Supplementary Note: Single-residue swaps in a three-helix minibinder against a Clostridium antirepressor

The target is an antirepressor from Clostridium, which may be shown here as one domain of a longer protein.

Target sequence: MKELQVLNNKNLTLESTEVSEMTGKEHKNLMRDIRNYVGILEGSNLSSHDYFIESTYINSQNKEQPCYLLTKMGCEMVANKMTGKKGVLFTAKYVKRFNQIEQNELPKISTELRAILMLDNKTIEIEEKVTNLENNIPLFNVECKELQALVRKIGIKTLGGYKTPAYNDRSLRTKVYTDIQHQLKREFGVTRYEAIKRKQLDKAKEILVSYTVPVYLKEEIFNTNNQEEWEC

Starting minibinder sequence: MSDEELFEALEEAIKKNDPEEGLRILKIFAKRLFKRRKSGGKSGESIIKITRKLRRLKRFFRKVMAIIRRKNRQ

Nothing here has been tested at the bench; the structures and every effect on binding come from a model's predictions.

1. The first candidate carries R52D, a swap in helix 3 of the binder. The model does not settle on a position for the starting design against the target, so no contact can be assigned to R52. The candidate ranks lower than the starting design, which remains the working design. D52 has no dependable contacts either. Aspartate reverses the charge here, which would be costly if this position faces acidic target residues, but that is only an inference.

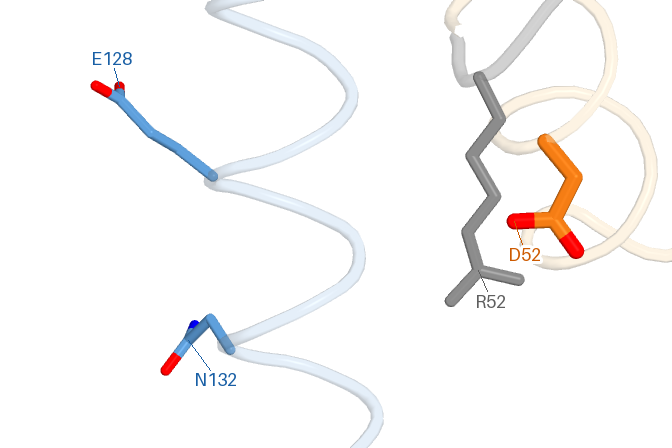
Close-up of R52D, with the old side chain in gray, the new one in orange and target residues E128 and N132 in blue. Only one of the repeated predictions is pictured each time, with dashes for its possible hydrogen bonds; a bond that most other predictions lack is treated as absent in the text.

2. The next candidate, A30D, places an acid in the middle of helix 2, where the working design has a small, apolar alanine. With no reliable placement, A30 has no known partner on the target. The swap is predicted to be harmful, and the working design is kept. D30 cannot be placed with confidence, so the contacts do not explain the result. A charge replacing a small apolar group may simply be poorly tolerated.

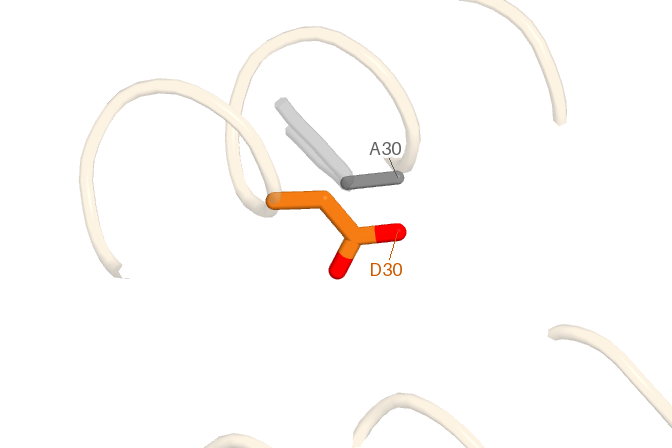
Close-up of A30D, with the old binder laid onto the new pose; no target residue is close enough to be drawn.

3. Position 52 in helix 3 comes up again with R52Q, which removes the arginine's positive charge without adding a negative one. What R52 touches is still unknown. This candidate is expected to reduce affinity, and it is not carried forward. Q52 gains no trustworthy contact. Since aspartate and glutamine both rank lower, a positive charge may be useful here, though no modelled contact yet supports the idea.

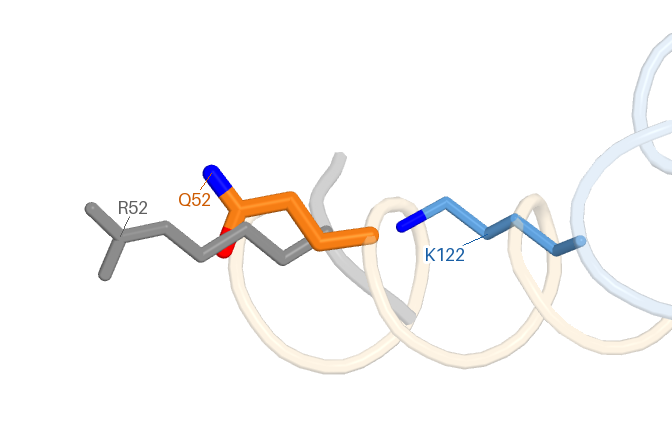
Close-up of R52Q, with the old binder laid onto the new pose and target residue K122 drawn.

4. T51M replaces a small polar residue in helix 3 with a longer, apolar one. The model gives no firm contact for T51 beforehand. The candidate is predicted to bind worse than the working design, which stands. M51 has no secure placement. Methionine lacks threonine's hydroxyl, so a lost polar interaction is one possible cause, but the structures cannot confirm it.

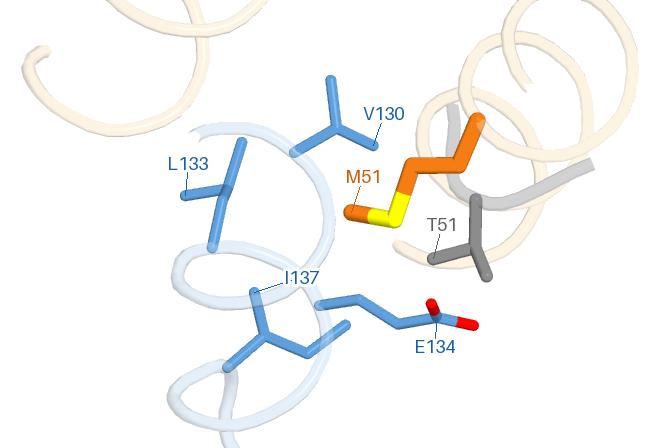
Close-up of T51M, with the old binder laid onto the new pose and target residues V130, L133, E134 and I137 drawn.

5. In F61L, an aromatic side chain in helix 3 gives way to a smaller aliphatic one. F61 has no assignable target contact at this stage. Binding is predicted to be impaired, and the working design does not change. L61 is no easier to place. Both residues are apolar, so the likelier loss is phenylalanine's size or its aromatic ring.

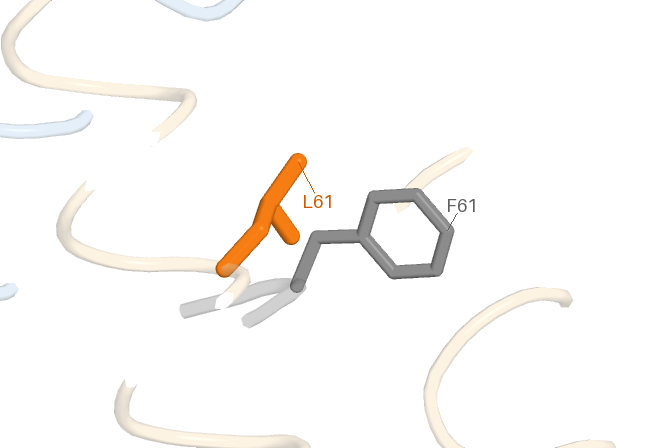
Close-up of F61L, with the old binder laid onto the new pose; no target residue is close enough to be drawn.

6. K15E moves to helix 1 and turns a basic residue into an acidic one. As before, the binder's K15 has no contact that can be trusted. The candidate ranks lower and is dropped. E15 of the binder is likewise without a reliable position, and nothing in the contacts accounts for the drop. Charge reversal is the obvious chemical change, but whether it acts on the target or within the binder is unclear.

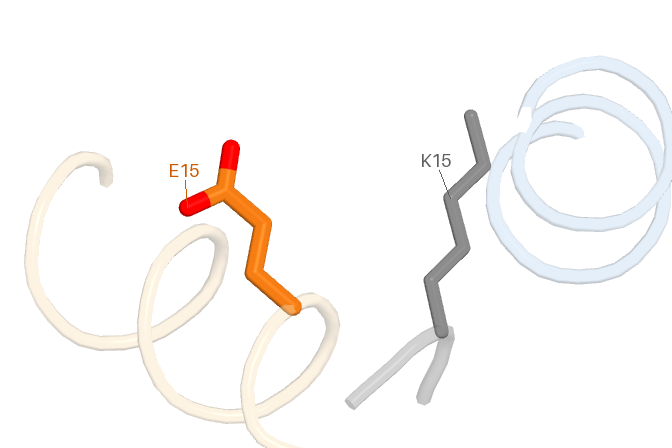
Close-up of K15E, with the old binder laid onto the new pose; no target residue is close enough to be drawn.

7. Another charge reversal follows in helix 3: R62E. The partners of R62, if it has any, are not resolved. This swap is expected to reduce affinity, so the working design is retained. E62 brings no dependable contact. The result would fit a position that prefers a positive charge, an inference resting on this one variant.

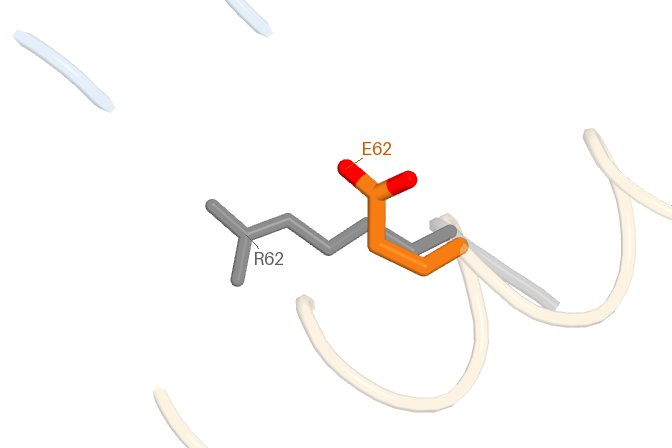
Close-up of R62E, with the old binder laid onto the new pose; no target residue is close enough to be drawn.

8. R70F, near the end of helix 3, exchanges a long, charged side chain for an aromatic one. The model offers no firm contact for R70. The candidate is predicted to be harmful to binding and goes no further. F70 has no confident placement. Phenylalanine can pack but cannot form a salt bridge, so the missing charge may matter.

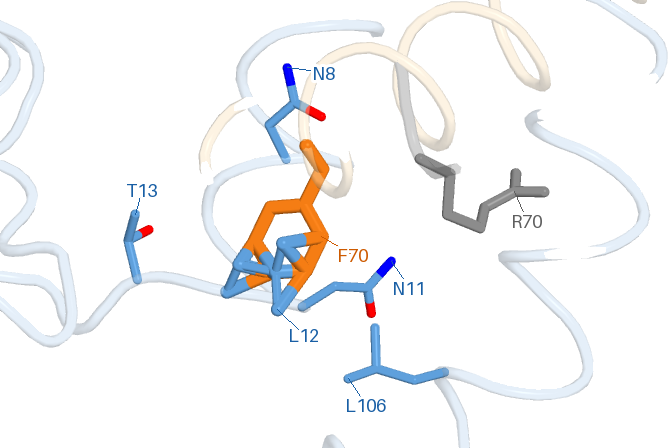
Close-up of R70F, with the old binder laid onto the new pose and target residues N8, N11, L12, T13 and L106 drawn.

9. F34L shortens an aromatic side chain in helix 2 to an aliphatic one. F34 has no contact that can be relied on. This candidate is predicted to improve binding and becomes the working design. The model now places the binder on the target with confidence, and L34 packs against the target's E112. A less bulky side chain may fit better here, but that single contact hardly explains the whole change.

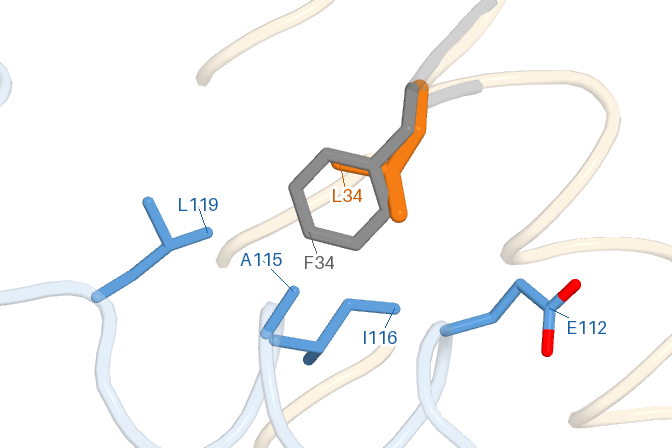
Close-up of F34L, with target residues E112, A115, I116 and L119 drawn.

10. With a pose to work from, R70 in helix 3 is seen to form a salt bridge with the target's E15 and to pack on Y57. R70Q keeps a polar side chain but removes the charge. The candidate is predicted to bind far worse, and the working design stays. Confidence in the pose is lost, leaving Q70 without assignable contacts. Neutral glutamine cannot make the salt bridge with E15, which is the likely reason.

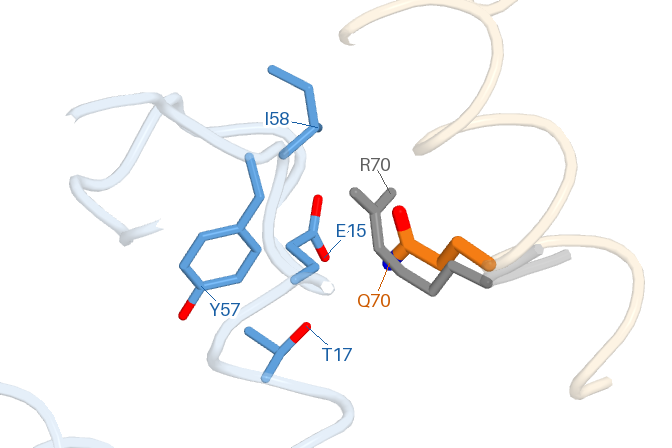
Close-up of R70Q, with target residues E15, T17, Y57 and I58 drawn.

11. L54A trims a leucine in helix 3 that packs on the target's I116 and L119. The swap is predicted to impair binding, and it is not adopted. A54 has no reliable contact, as the pose is again uncertain. Alanine is apolar too, but much smaller, so it probably cannot fill the space leucine occupies beside these two hydrophobic residues.

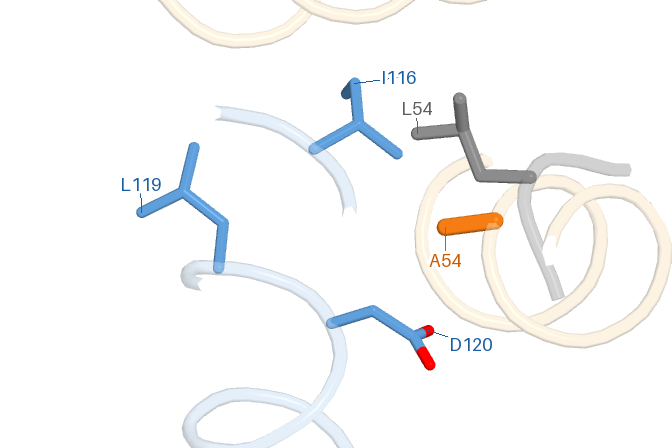
Close-up of L54A, with target residues I116, L119 and D120 drawn.

12. R55M, one position further along helix 3, replaces a charged residue that makes only a marginal contact with the target's I124. The candidate is predicted to bind far better and becomes the working design. M55 packs on L119 and D120. Elsewhere, I48 now packs on E127 and T131 and T51 hydrogen-bonds to E127, while A30 no longer packs on I116. An apolar side chain probably suits the surface around L119 better than arginine does.

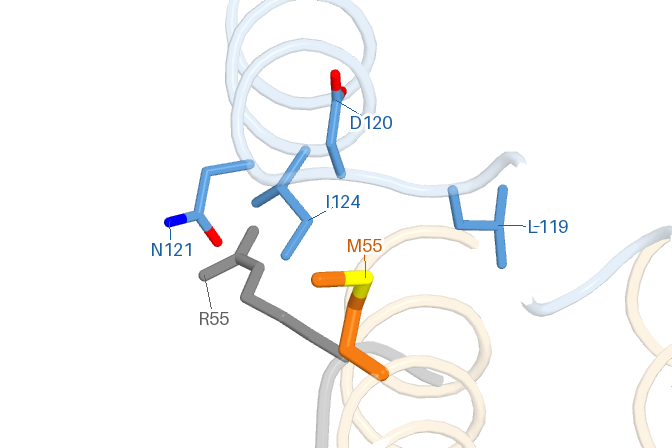
Close-up of R55M, with target residues L119, D120, N121 and I124 drawn.

13. F61L is tried again, now in the improved background. Here F61 lies in a hydrophobic patch of the target, packing on I109, L113, I116 and L117. The candidate ranks far lower, and the working design is unchanged. L61 has no dependable contact because the pose is no longer confident. Leucine is apolar but smaller and not aromatic, so it probably covers this patch less fully.

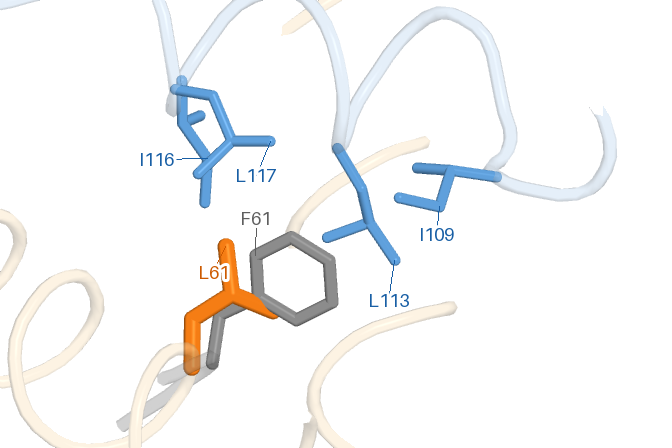
Close-up of F61L, with the variant laid onto the earlier design's pose and target residues I109, L113, I116 and L117 drawn.

14. K27Q, in helix 2, swaps a charged side chain for a neutral polar one. K27 packs on the target's S110 and L113. This swap is predicted to be helpful and is carried forward. Q27 hydrogen-bonds to S110 and E112, while M65 of the binder stops packing on E105. The gain plausibly comes from glutamine's polar amide finding polar partners where lysine only packs.

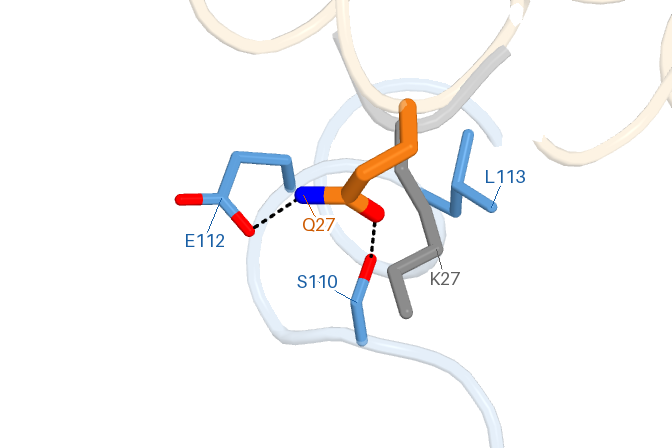
Close-up of K27Q, with target residues S110, E112 and L113 drawn.

15. L26I, next door in helix 2, exchanges two apolar residues of equal size but different branching. L26 has only a slight contact with the target's L113. The candidate is expected to reduce affinity, so the working design is kept. I26 has the same slight contact, and R62 even gains packing on I53. The contacts therefore do not explain the lower rank.

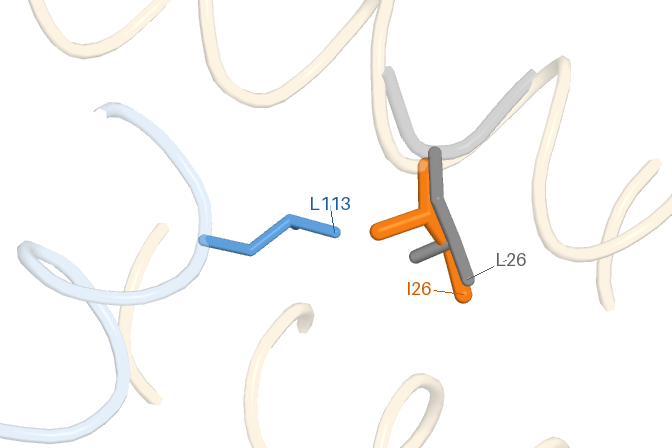
Close-up of L26I, with target residue L113 drawn.

16. R52K returns to helix 3 and preserves the positive charge. In the working design, R52 packs on the target's I124 and forms a salt bridge with E128. The swap is predicted to be harmless, with no clear change in binding, and arginine is retained. K52 still packs on I124, but the salt bridge is no longer seen. Keeping the charge near acidic E128 may be enough, which would also fit the lower ranks of aspartate and glutamine here.

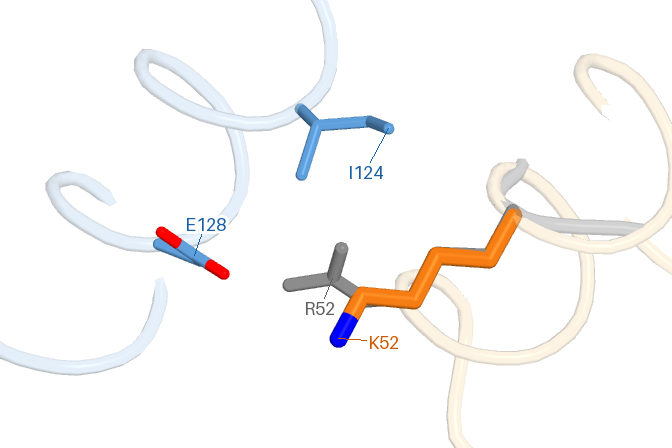
Close-up of R52K, with target residues I124 and E128 drawn.

17. L23M, near the start of helix 2, replaces one apolar side chain with another, more flexible one. L23 only grazes the target's L113. Predicted binding is essentially unchanged, and the working design keeps its leucine. M23 makes the same glancing contact. With so little contact before or after, and similar polarity, a neutral outcome is unsurprising.

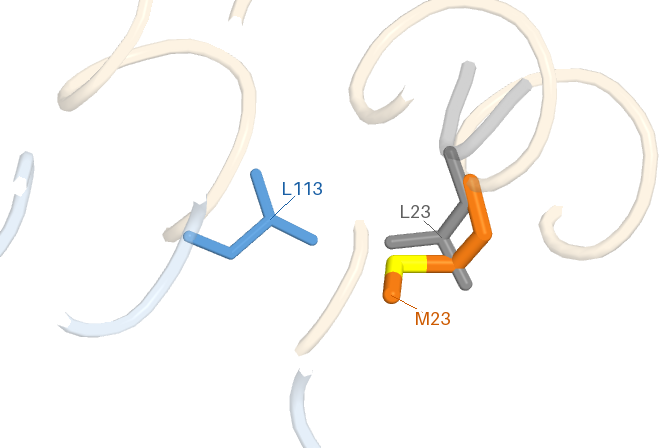
Close-up of L23M, with target residue L113 drawn.

18. R59Y introduces an aromatic residue in helix 3 in place of an arginine that has no steady contact with the target. The candidate is predicted to bind better and becomes the working design. Y59 packs on I53, S55 and L69 and hydrogen-bonds to S55. R62 also gains packing on N11 and T13, while I47 loses its packing on E127. Tyrosine probably suits this spot because it combines an aromatic ring with a polar hydroxyl.

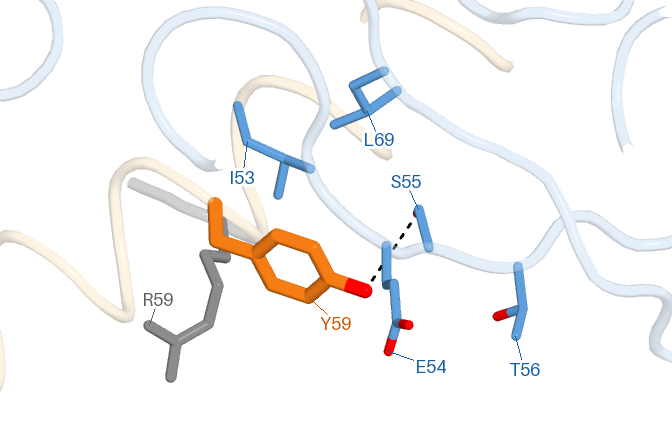
Close-up of R59Y, with target residues I53, E54, S55, T56 and L69 drawn.

The last working design is the overall best. It carries F34L, R55M, K27Q and R59Y, has a confident predicted pose and ranks far above the starting design.

Final minibinder sequence: MSDEELFEALEEAIKKNDPEEGLRILQIFAKRLLKRRKSGGKSGESIIKITRKLMRLKYFFRKVMAIIRRKNRQ

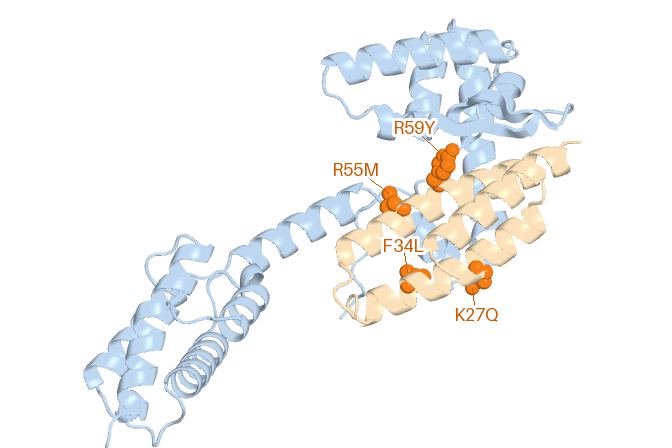
The whole final complex, with the target in pale blue, the binder in pale orange and the side chains that differ from the start as orange spheres.

The predictions favor a binder that lays helix 3 along the target, with helix 2 adding a few contacts. The hydrophobic center needs apolar side chains of sufficient size: F61 against I109, L113 and L117, L54 against L119, L57 against I116, and M55 against L119, D120 and I124. Trimming F61 to leucine ranks lower in both backgrounds, and trimming L54 to alanine also ranks lower.

Around that center, the target offers acidic partners for basic side chains. R70 pairs with E15, R52 with E128, R37 with E127, R69 with E105, and R73 with E18 and E21. At position 70, both phenylalanine and glutamine rank lower. At 52, lysine is as good as arginine, while aspartate and glutamine are not. R62 hydrogen-bonds to the backbone of N11, and its swap to glutamate ranks lower, though that test was made before there was a pose to interpret.

Positive charge is not favored everywhere. Methionine at 55, glutamine at 27 and tyrosine at 59 are each predicted to improve on a basic residue, and each matches its neighbors: apolar beside L119, polar beside S110 and E112, and mixed beside I53, S55 and L69. Threonine at 51 hydrogen-bonds to E127 and is best kept, since methionine ranks lower there.

What to avoid, on these predictions, is removing or reversing charge at 52 and 70, shrinking the large apolar residues at 54 and 61, and placing an acid at 15, 30 or 62. The reasons at 15 and 30 remain unclear, as does the preference for leucine over isoleucine at 26. Leucine at 34 is favored over phenylalanine, but its one contact, with E112, leaves much of that benefit unexplained.